# Nanobody replacements against dynein light chain

The target is dynein light chain, from Protostomia; the binder is a nanobody, and each chain is numbered sequentially as shown.

Target sequence: MIRDCDMSEEMQKEAVQQAERAVELHTVEKDIAQYIKKQFDKKYSPPWHCIVGQNFGSYVTHESNHFIYFYVGNLAILLFKTG

Starting nanobody sequence: QVQLVESGGGLVRTGGSLRLSCAASGSLSIHQLSKWYRQAPGLQREWIATITSRGRVFYASSVEGRFTGSRENEETVYLYLNNLEPEDTAVYYCEVLDLDTGESYWGQGTQVTVSS

Here is the predicted structure of the unmutated complex.
């Protein structure tokens, strides 16, 4: 479920897909975040940052059109790029 | 071609329990997510649980603590419904997302009815 998005539809779909794969492959939130970040660095211009958890606050500055906050199950996933 | 069949629904009294099954026929990737949804009359379909290929389970807050998901194998997952209430009355659906192909498969649903 997407909670907040400033990202192209193509990137949005990629973020969800990579997160679903990350959750299937890994159980530790840090490893899930690392997987997603690395896939986005590889496919798009780095640097990307990813935070995964069940309950966290966040306030970040990001490049325009390079931010998404969404859920896989009840895990919150924050993914964004800086400049 | 993959087909999913949910089973285990039925009529149960308040406080009762049921076990739902979702069984796949055909070839699925070992890399998959199995998801349970429900839809009560007049309401939108509600996500309730996701079960990974390794058996980790995520729950919606509305069912956490009462429902338990588990994976038997690559073809079969369960959803145990405990302490059922009339508000749990719905058609329960499973979806399987094959992470190698990107394809989603859906069952036809199984009716759960909880009486007073």
């Amino acid at each position: 479920m997407i909670r907040d998005c400033d990202m192209s539809e193509e990137m949005q779909k990629e973020a969800v897909q990579q997160a679903e794969r990350a959750v299937e492959l890994h159980t530790v939130e840090k490893d899930i975040a690392q997987y997603i970040k690395k896939q986005f660095d590889k496919k798009y211009s780095p640097p990307w940052h990813c935070i995964v958890g069940q309950n966290f606050g966040s306030y970040v500055t990001h490049e325009s059109n390079h931010f998404i906050y969404f859920y896989v199950g009840n895990l919150a996933i924050l993914l964004f790029k800086t400049g | 071609q993959v087909q999913l069949v949910e089973s285990g629904g039925g009529l149960v009294r308040t406080g009762g329990s049921l076990r739902l099954s979702c069984a796949a026929s055909g070839s699925l990737s070992i890399h998959q997510l199995s998801k349970w949804y429900r839809q009560a009359p007049g309401l939108q379909r509600e996500w309730i649980a996701t079960i990974t290929s390794r058996g980790r389970v995520f729950y919606a807050s509305s069912v956490e603590g009462r429902f338990t998901g588990s994976r038997e194998n690559e073809e079969t997952v369960y959803l145990y419904l405990n302490n059922l209430e009339p508000e749990d009355t719905a058609v329960y659906y499973c979806e399987v997302l094959d992470l190698d192909t990107g394809e989603s498969y859906w069952g036809q649903g199984t009716q759960v009815t909880v009486s007073s």

Every structure and every verdict below is computed, not measured, so whether any of these designs really binds is unknown.

## R54→E + F58→L

Q: R54 and F58 both sit in CDR2, the nanobody's second binding loop. What happens when R54 becomes glutamate and F58 becomes leucine?

A: The modelled interface deteriorates, and the working design stays as it is. F58 had packed against the target's V23, G73 and L75, while R54 only grazed E24 and L25. Neither new side chain is placed with confidence. E54 may suffer from carrying the same negative charge as the target's E24, but the pair cannot be separated.

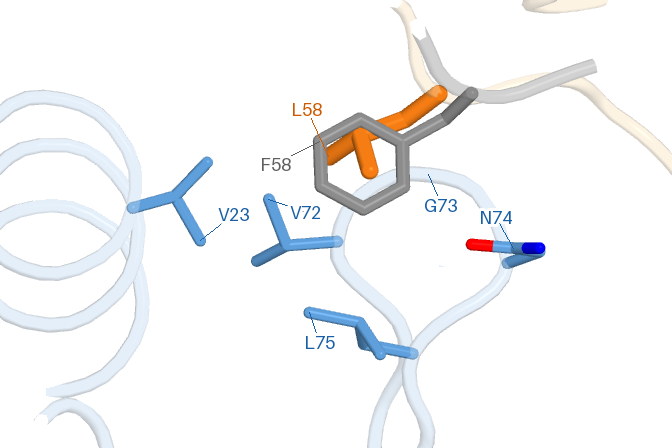
Close-up of F58→L with the target's V23, V72, G73, N74 and L75; the old side chain is gray, the new one orange and the target's residues blue. Each close-up shows one of several predicted models, with close polar atoms joined by dashes; some don't hold up in repeat predictions, and the text doesn't count them.

## S53→G

Q: S53, also in CDR2, faces the target's E24. How does the working design respond to glycine here?

A: Predicted affinity is much lower, so serine stays. S53 had hydrogen-bonded to E24 and packed against it; G53 has no reliable modelled position. A likely reason is that glycine has no side chain with which to replace those contacts.

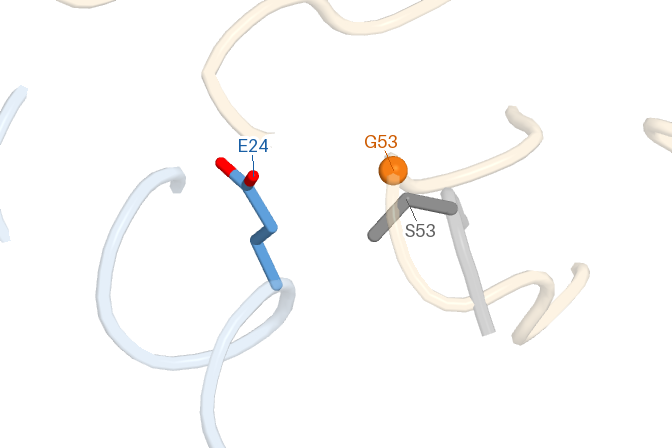
Close-up of S53→G beside the target's E24.

## Q32→R + S53→G

Q: Now glycine at 53 is paired with arginine at 32, in CDR1. Where does the pair leave the interface?

A: The modelled interface improves, and both replacements are carried forward. G53 now makes a backbone hydrogen bond to E24, in place of the serine's contacts. R32, like Q32, touches E24 only lightly, though its positive charge may suit that acidic residue. Elsewhere, H31 loses its hydrogen bond to E24 and L33 its packing there, so the contacts do not fully explain the gain. Glycine alone fared badly, which suggests that the benefit depends on the pairing.

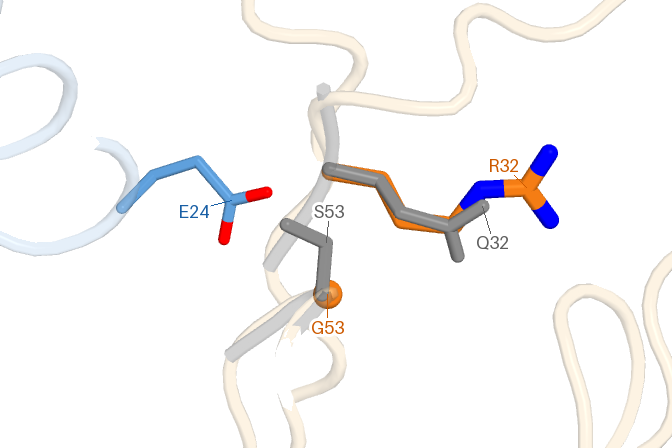
Close-up of S53→G and Q32→R beside the target's E24.

## L99→F

Q: L99 lies in CDR3, the third binding loop. Can phenylalanine take its place?

A: Predicted affinity is much lower, and leucine is kept. L99 packs against the target's E20, R21 and E24, and its backbone hydrogen-bonds to R21. F99 has no trustworthy placement. Its larger aromatic ring may not fit the space leucine fills.

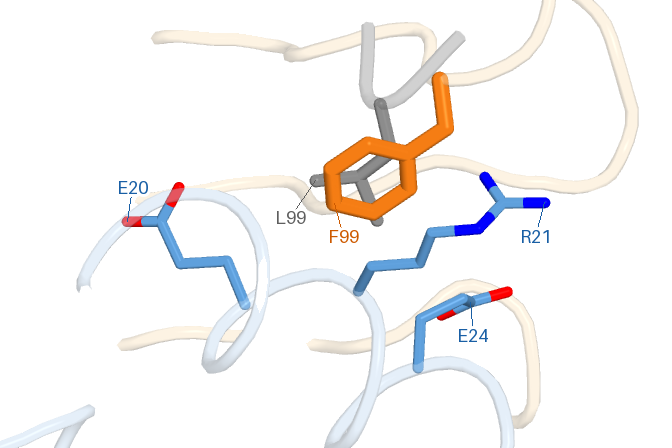
Close-up of L99→F with the target's E20, R21 and E24.

## F58→W + Y59→W

Q: What do two tryptophans do at neighboring CDR2 positions 58 and 59?

A: The modelled interface deteriorates, leaving the working design unchanged. F58 had packed against V23, G73, N74 and L75, and Y59 had brushed N74; neither tryptophan is confidently placed. Tryptophan's extra bulk may crowd this patch, though the variant does not show which position matters more.

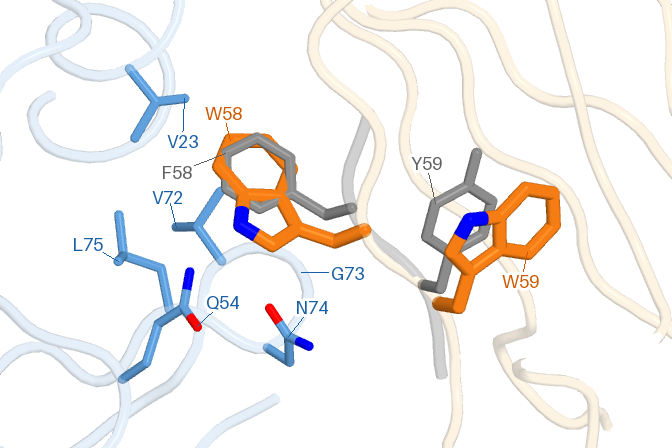
Close-up of F58→W and Y59→W with the target's V23, Q54, V72, G73, N74 and L75.

## R32→S + L33→Y

Q: Two CDR1 neighbors change together: R32 to serine and L33 to tyrosine. What is the result?

A: Predicted affinity is lower, and neither replacement is kept. Y33 actually gains contacts: where L33 packed only against E20, tyrosine packs against E20 and E24 and hydrogen-bonds to the backbone of both. S32, however, loses R32's light touch on E24. Losing a positive charge near an acidic residue may outweigh the gains, but this pair alone cannot settle it.

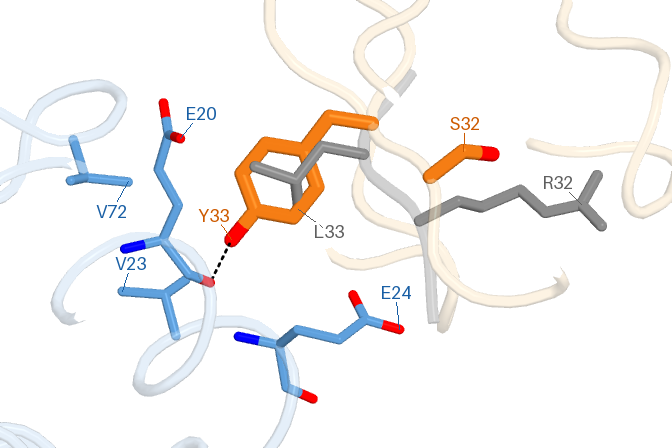
Close-up of L33→Y and R32→S with the target's E20, V23, E24 and V72.

## I30→Y + L99→H

Q: I30 in CDR1 becomes tyrosine while L99 in CDR3 becomes histidine. How does the variant compare?

A: The modelled interface deteriorates sharply, and the working design stands. I30 had only skimmed E24, whereas L99 had packed against E20, R21 and E24 and made its backbone hydrogen bond to R21. Neither newcomer has a dependable position. Histidine is more polar than leucine, which may weaken the packing, but the blame could be shared.

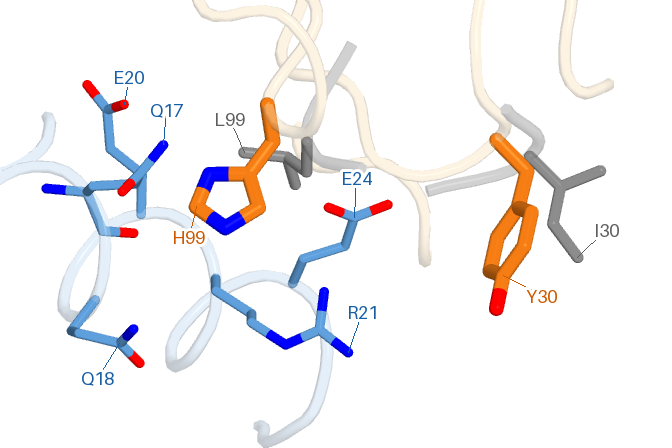
Close-up of L99→H and I30→Y with the target's Q17, Q18, E20, R21 and E24.

## R32→S

Q: Here serine replaces R32 by itself, with L33 untouched. What changes?

A: Predicted affinity is lower, so arginine remains. R32's contact with E24 was slight, and S32 is not confidently placed. The loss of positive charge near E24 is a plausible cause. Since serine alone is harmful, Y33 need not be at fault in the earlier pair.

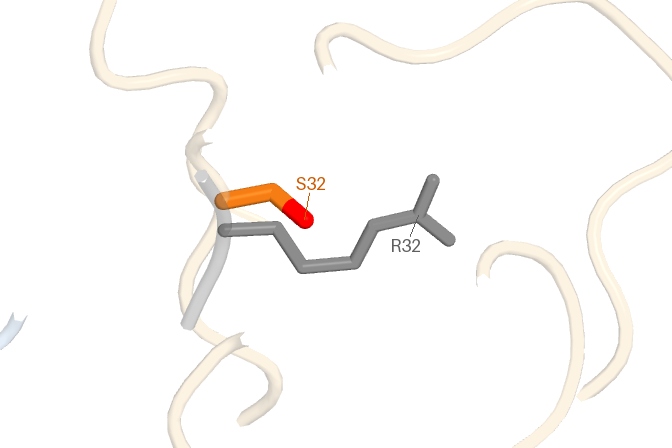
Close-up of R32→S, with no target residue close enough to be drawn.

## K35→T + F58→P

Q: K35 in CDR1 forms a salt bridge with the target's E20, and F58 packs in CDR2. What if they become threonine and proline?

A: The modelled interface deteriorates badly, and both original residues stay. Neither T35 nor P58 is reliably positioned. Threonine has no charge with which to keep the salt bridge, and proline lacks phenylalanine's aromatic ring; either loss could contribute.

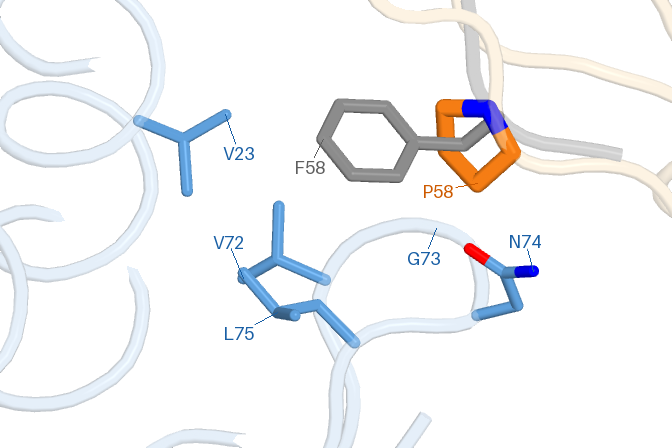
Close-up of F58→P, the variant laid onto the earlier design's pose, with the target's V23, V72, G73, N74 and L75.

## R54→A + F58→Y

Q: R54 now hydrogen-bonds to the backbone of the target's L25. How does the design fare with alanine there and tyrosine at 58?

A: Predicted affinity is far lower, and the working design is retained. Alanine cannot make R54's side-chain hydrogen bond. Tyrosine keeps an aromatic ring but adds a polar hydroxyl where F58 packed against V23, G73, N74 and L75. Neither replacement has a confident placement, and their effects remain entangled.

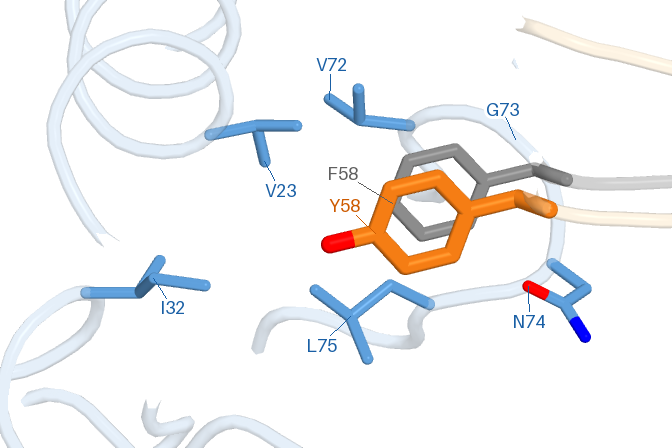
Close-up of F58→Y with the target's V23, I32, V72, G73, N74 and L75.

## G53→S + D100→E

Q: Serine returns at CDR2 position 53, while D100 in CDR3 becomes glutamate. Does the interface gain or lose?

A: It loses: the modelled interface deteriorates, and G53 and D100 stay. S53 keeps the backbone hydrogen bond to E24 and adds a second hydrogen bond to that residue. E100 gives up D100's faint contact with R21. That small loss hardly accounts for the result, so the contacts leave it unexplained.

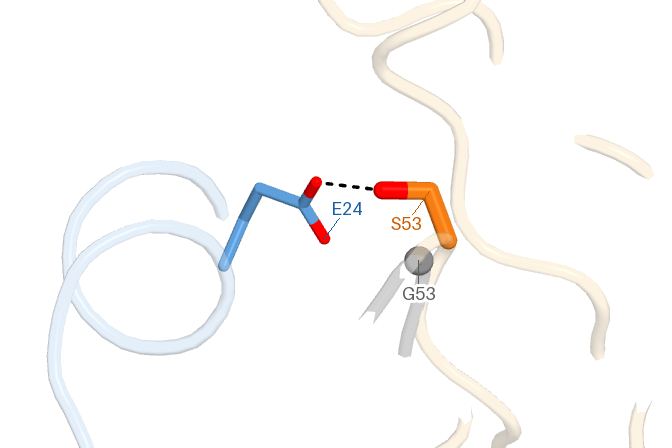
Close-up of G53→S beside the target's E24.

## F58→K + Y59→S

Q: What follows when lysine replaces F58 and serine replaces Y59?

A: Predicted affinity is much lower, and the aromatic pair is kept. F58's packing against V23, G73, N74 and L75 and Y59's light contact with N74 have no confidently modelled substitute. Lysine's charge probably sits poorly beside the hydrophobic V23 and L75, though S59 may also contribute.

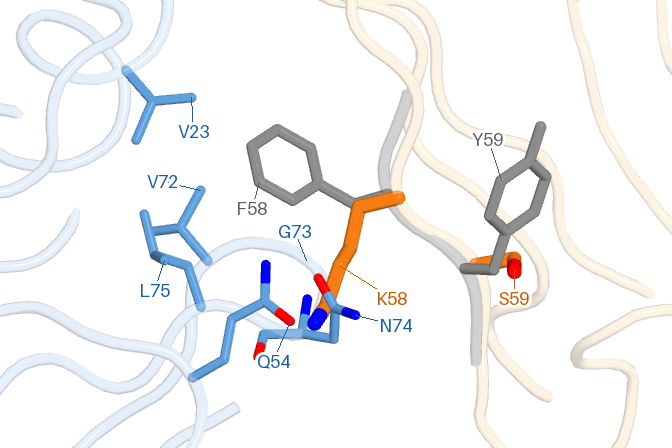
Close-up of F58→K and Y59→S, the variant laid onto the earlier design's pose, with the target's V23, Q54, V72, G73, N74 and L75.

## T52→N + F58→Y

Q: Tyrosine is placed at 58 again, this time with asparagine at CDR2 position 52. What is the outcome?

A: The modelled interface deteriorates severely, and nothing is carried forward. T52 had made only slight contact with V23 and E24, while F58 supplied broad packing. Neither new residue is reliably placed. Tyrosine's added polarity may again be unwelcome, but it has not been tested alone.

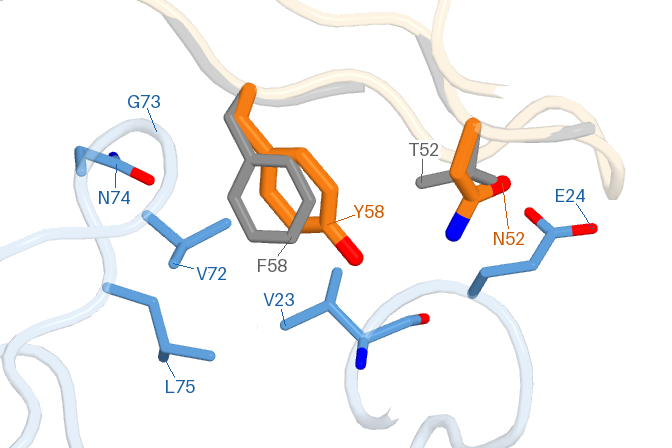
Close-up of F58→Y and T52→N, the variant laid onto the earlier design's pose, with the target's V23, E24, V72, G73, N74 and L75.

## L99→P

Q: How does proline perform at CDR3 position 99?

A: Predicted affinity is far lower, and leucine is retained. L99's packing against E20, R21 and E24 and its backbone hydrogen bond to R21 have no dependable replacement. Proline's rigid ring may disturb the backbone that makes that bond.

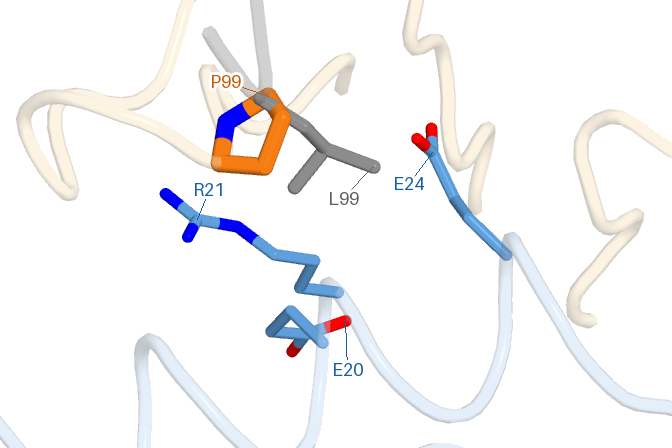
Close-up of L99→P with the target's E20, R21 and E24.

## G102→Y

Q: G102, in CDR3, has no steady contact with the target. What does tyrosine do there?

A: The modelled interface improves, and Y102 joins the working design. It packs against Q17, hydrogen-bonds to that residue's backbone and forms another hydrogen bond to R21. H31 also regains its hydrogen bond to E24. Tyrosine's ring and hydroxyl plausibly supply contacts that glycine cannot.

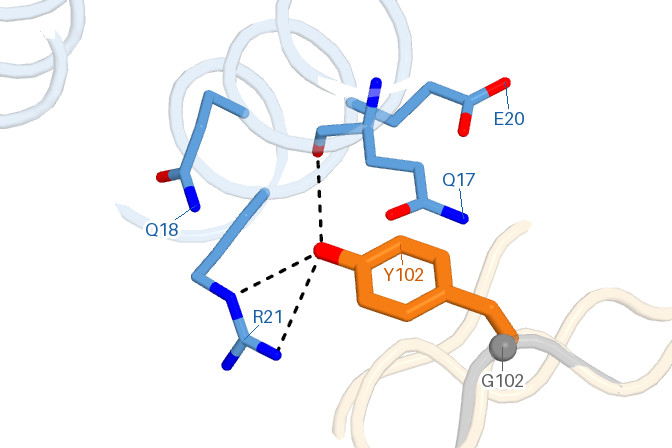
Close-up of G102→Y with the target's Q17, Q18, E20 and R21.

## L33→F + Y102→A

Q: Phenylalanine replaces L33 in CDR1 as alanine replaces Y102. Where does the balance fall?

A: Predicted affinity is higher, and both replacements are carried forward. F33 packs against E20, V23, E24 and V72, where L33 reached only E20. A102 merely grazes Q17, giving up Y102's hydrogen bonds, and K35 loses its salt bridge with E20. The larger aromatic F33 may compensate, although the pair does not isolate its effect.

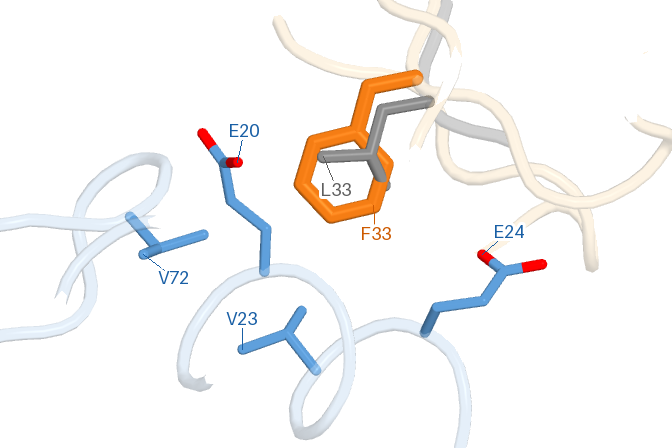
Close-up of L33→F with the target's E20, V23, E24 and V72.

## R56→W + A102→E

Q: R56 in CDR2 becomes tryptophan, and A102 becomes glutamate. What does the model predict?

A: The modelled interface deteriorates greatly, so R56 and A102 stay. R56 had packed against T27 and hydrogen-bonded to its backbone; A102 had made only faint contact with Q17. Neither replacement is confidently placed. Bulky, uncharged tryptophan may be a poor stand-in for arginine, but E102 could share the blame.

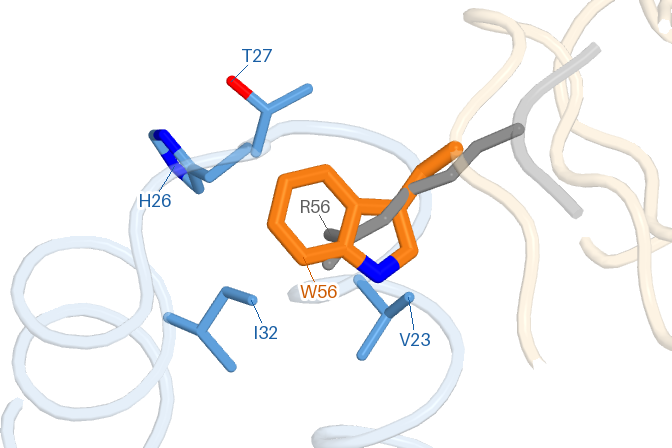
Close-up of R56→W with the target's V23, H26, T27 and I32.

## I30→L + R32→G

Q: Two CDR1 residues that lightly touch E24 change: I30 to leucine and R32 to glycine. How does the variant rank?

A: Predicted affinity is much lower, and the working design is unchanged. Both light contacts vanish, H31 loses its hydrogen bond and packing at E24, and R56 loses its hydrogen bond to T27's backbone. K35 regains its salt bridge with E20 and R54 gains a backbone hydrogen bond to E24, yet these do not compensate. Removing R32's positive charge may contribute.

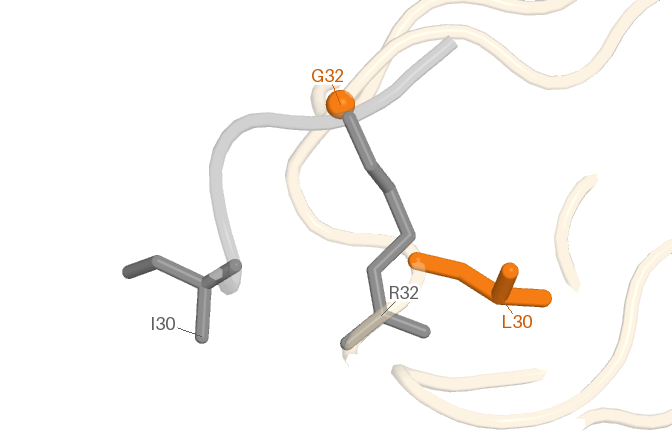
Close-up of I30→L and R32→G, the old binder laid onto the new pose, with no target residue close enough to be drawn.

## The final design

The overall best carries R32, F33, G53 and A102. Its modelled interface is far better than the starting design's, with moderate confidence in the predicted contacts.

Final nanobody sequence: QVQLVESGGGLVRTGGSLRLSCAASGSLSIHRFSKWYRQAPGLQREWIATITGRGRVFYASSVEGRFTGSRENEETVYLYLNNLEPEDTAVYYCEVLDLDTAESYWGQGTQVTVSS

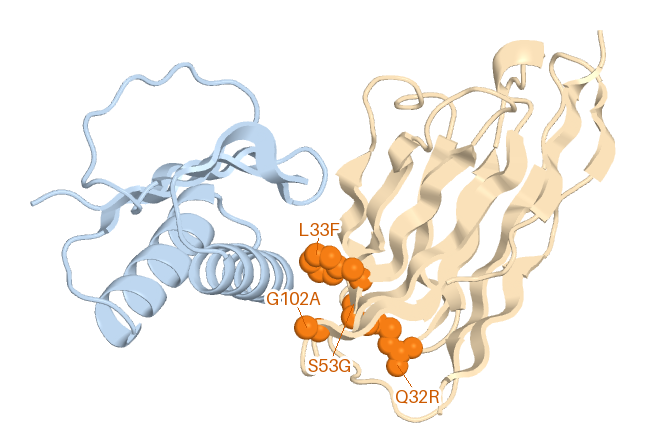
The whole final complex, with the target pale blue, the binder pale orange and the side chains that differ from the start shown as orange spheres.

## What this target wants from a binder

The predictions favor a CDR1 that meets the target's acidic E24 with H31 and a positive charge at 32; serine there is harmful even alone. At 33, a large aromatic side chain looks promising: F33 reaches V23 and V72, though it arrived alongside A102.

In CDR2, they favor phenylalanine at 58, packed against V23, G73 and N74. Leucine, tryptophan, proline, lysine and tyrosine all accompany losses, but never as lone replacements. Arginine at 56, which holds T27, also seems worth keeping, with similar doubt. Glycine at 53 appears to depend on its surroundings: it is harmful alone in the starting design, yet part of a gain with R32.

In CDR3, leucine at 99 has the clearest support, since phenylalanine and proline each fail alone. Position 102 is more forgiving: tyrosine improves on glycine, and alanine is accepted alongside F33.

The computed results advise against disturbing L99, removing the positive charge at 32, or judging a replacement by its contact count alone. K35's salt bridge with E20 looks dispensable, since the best design lacks it.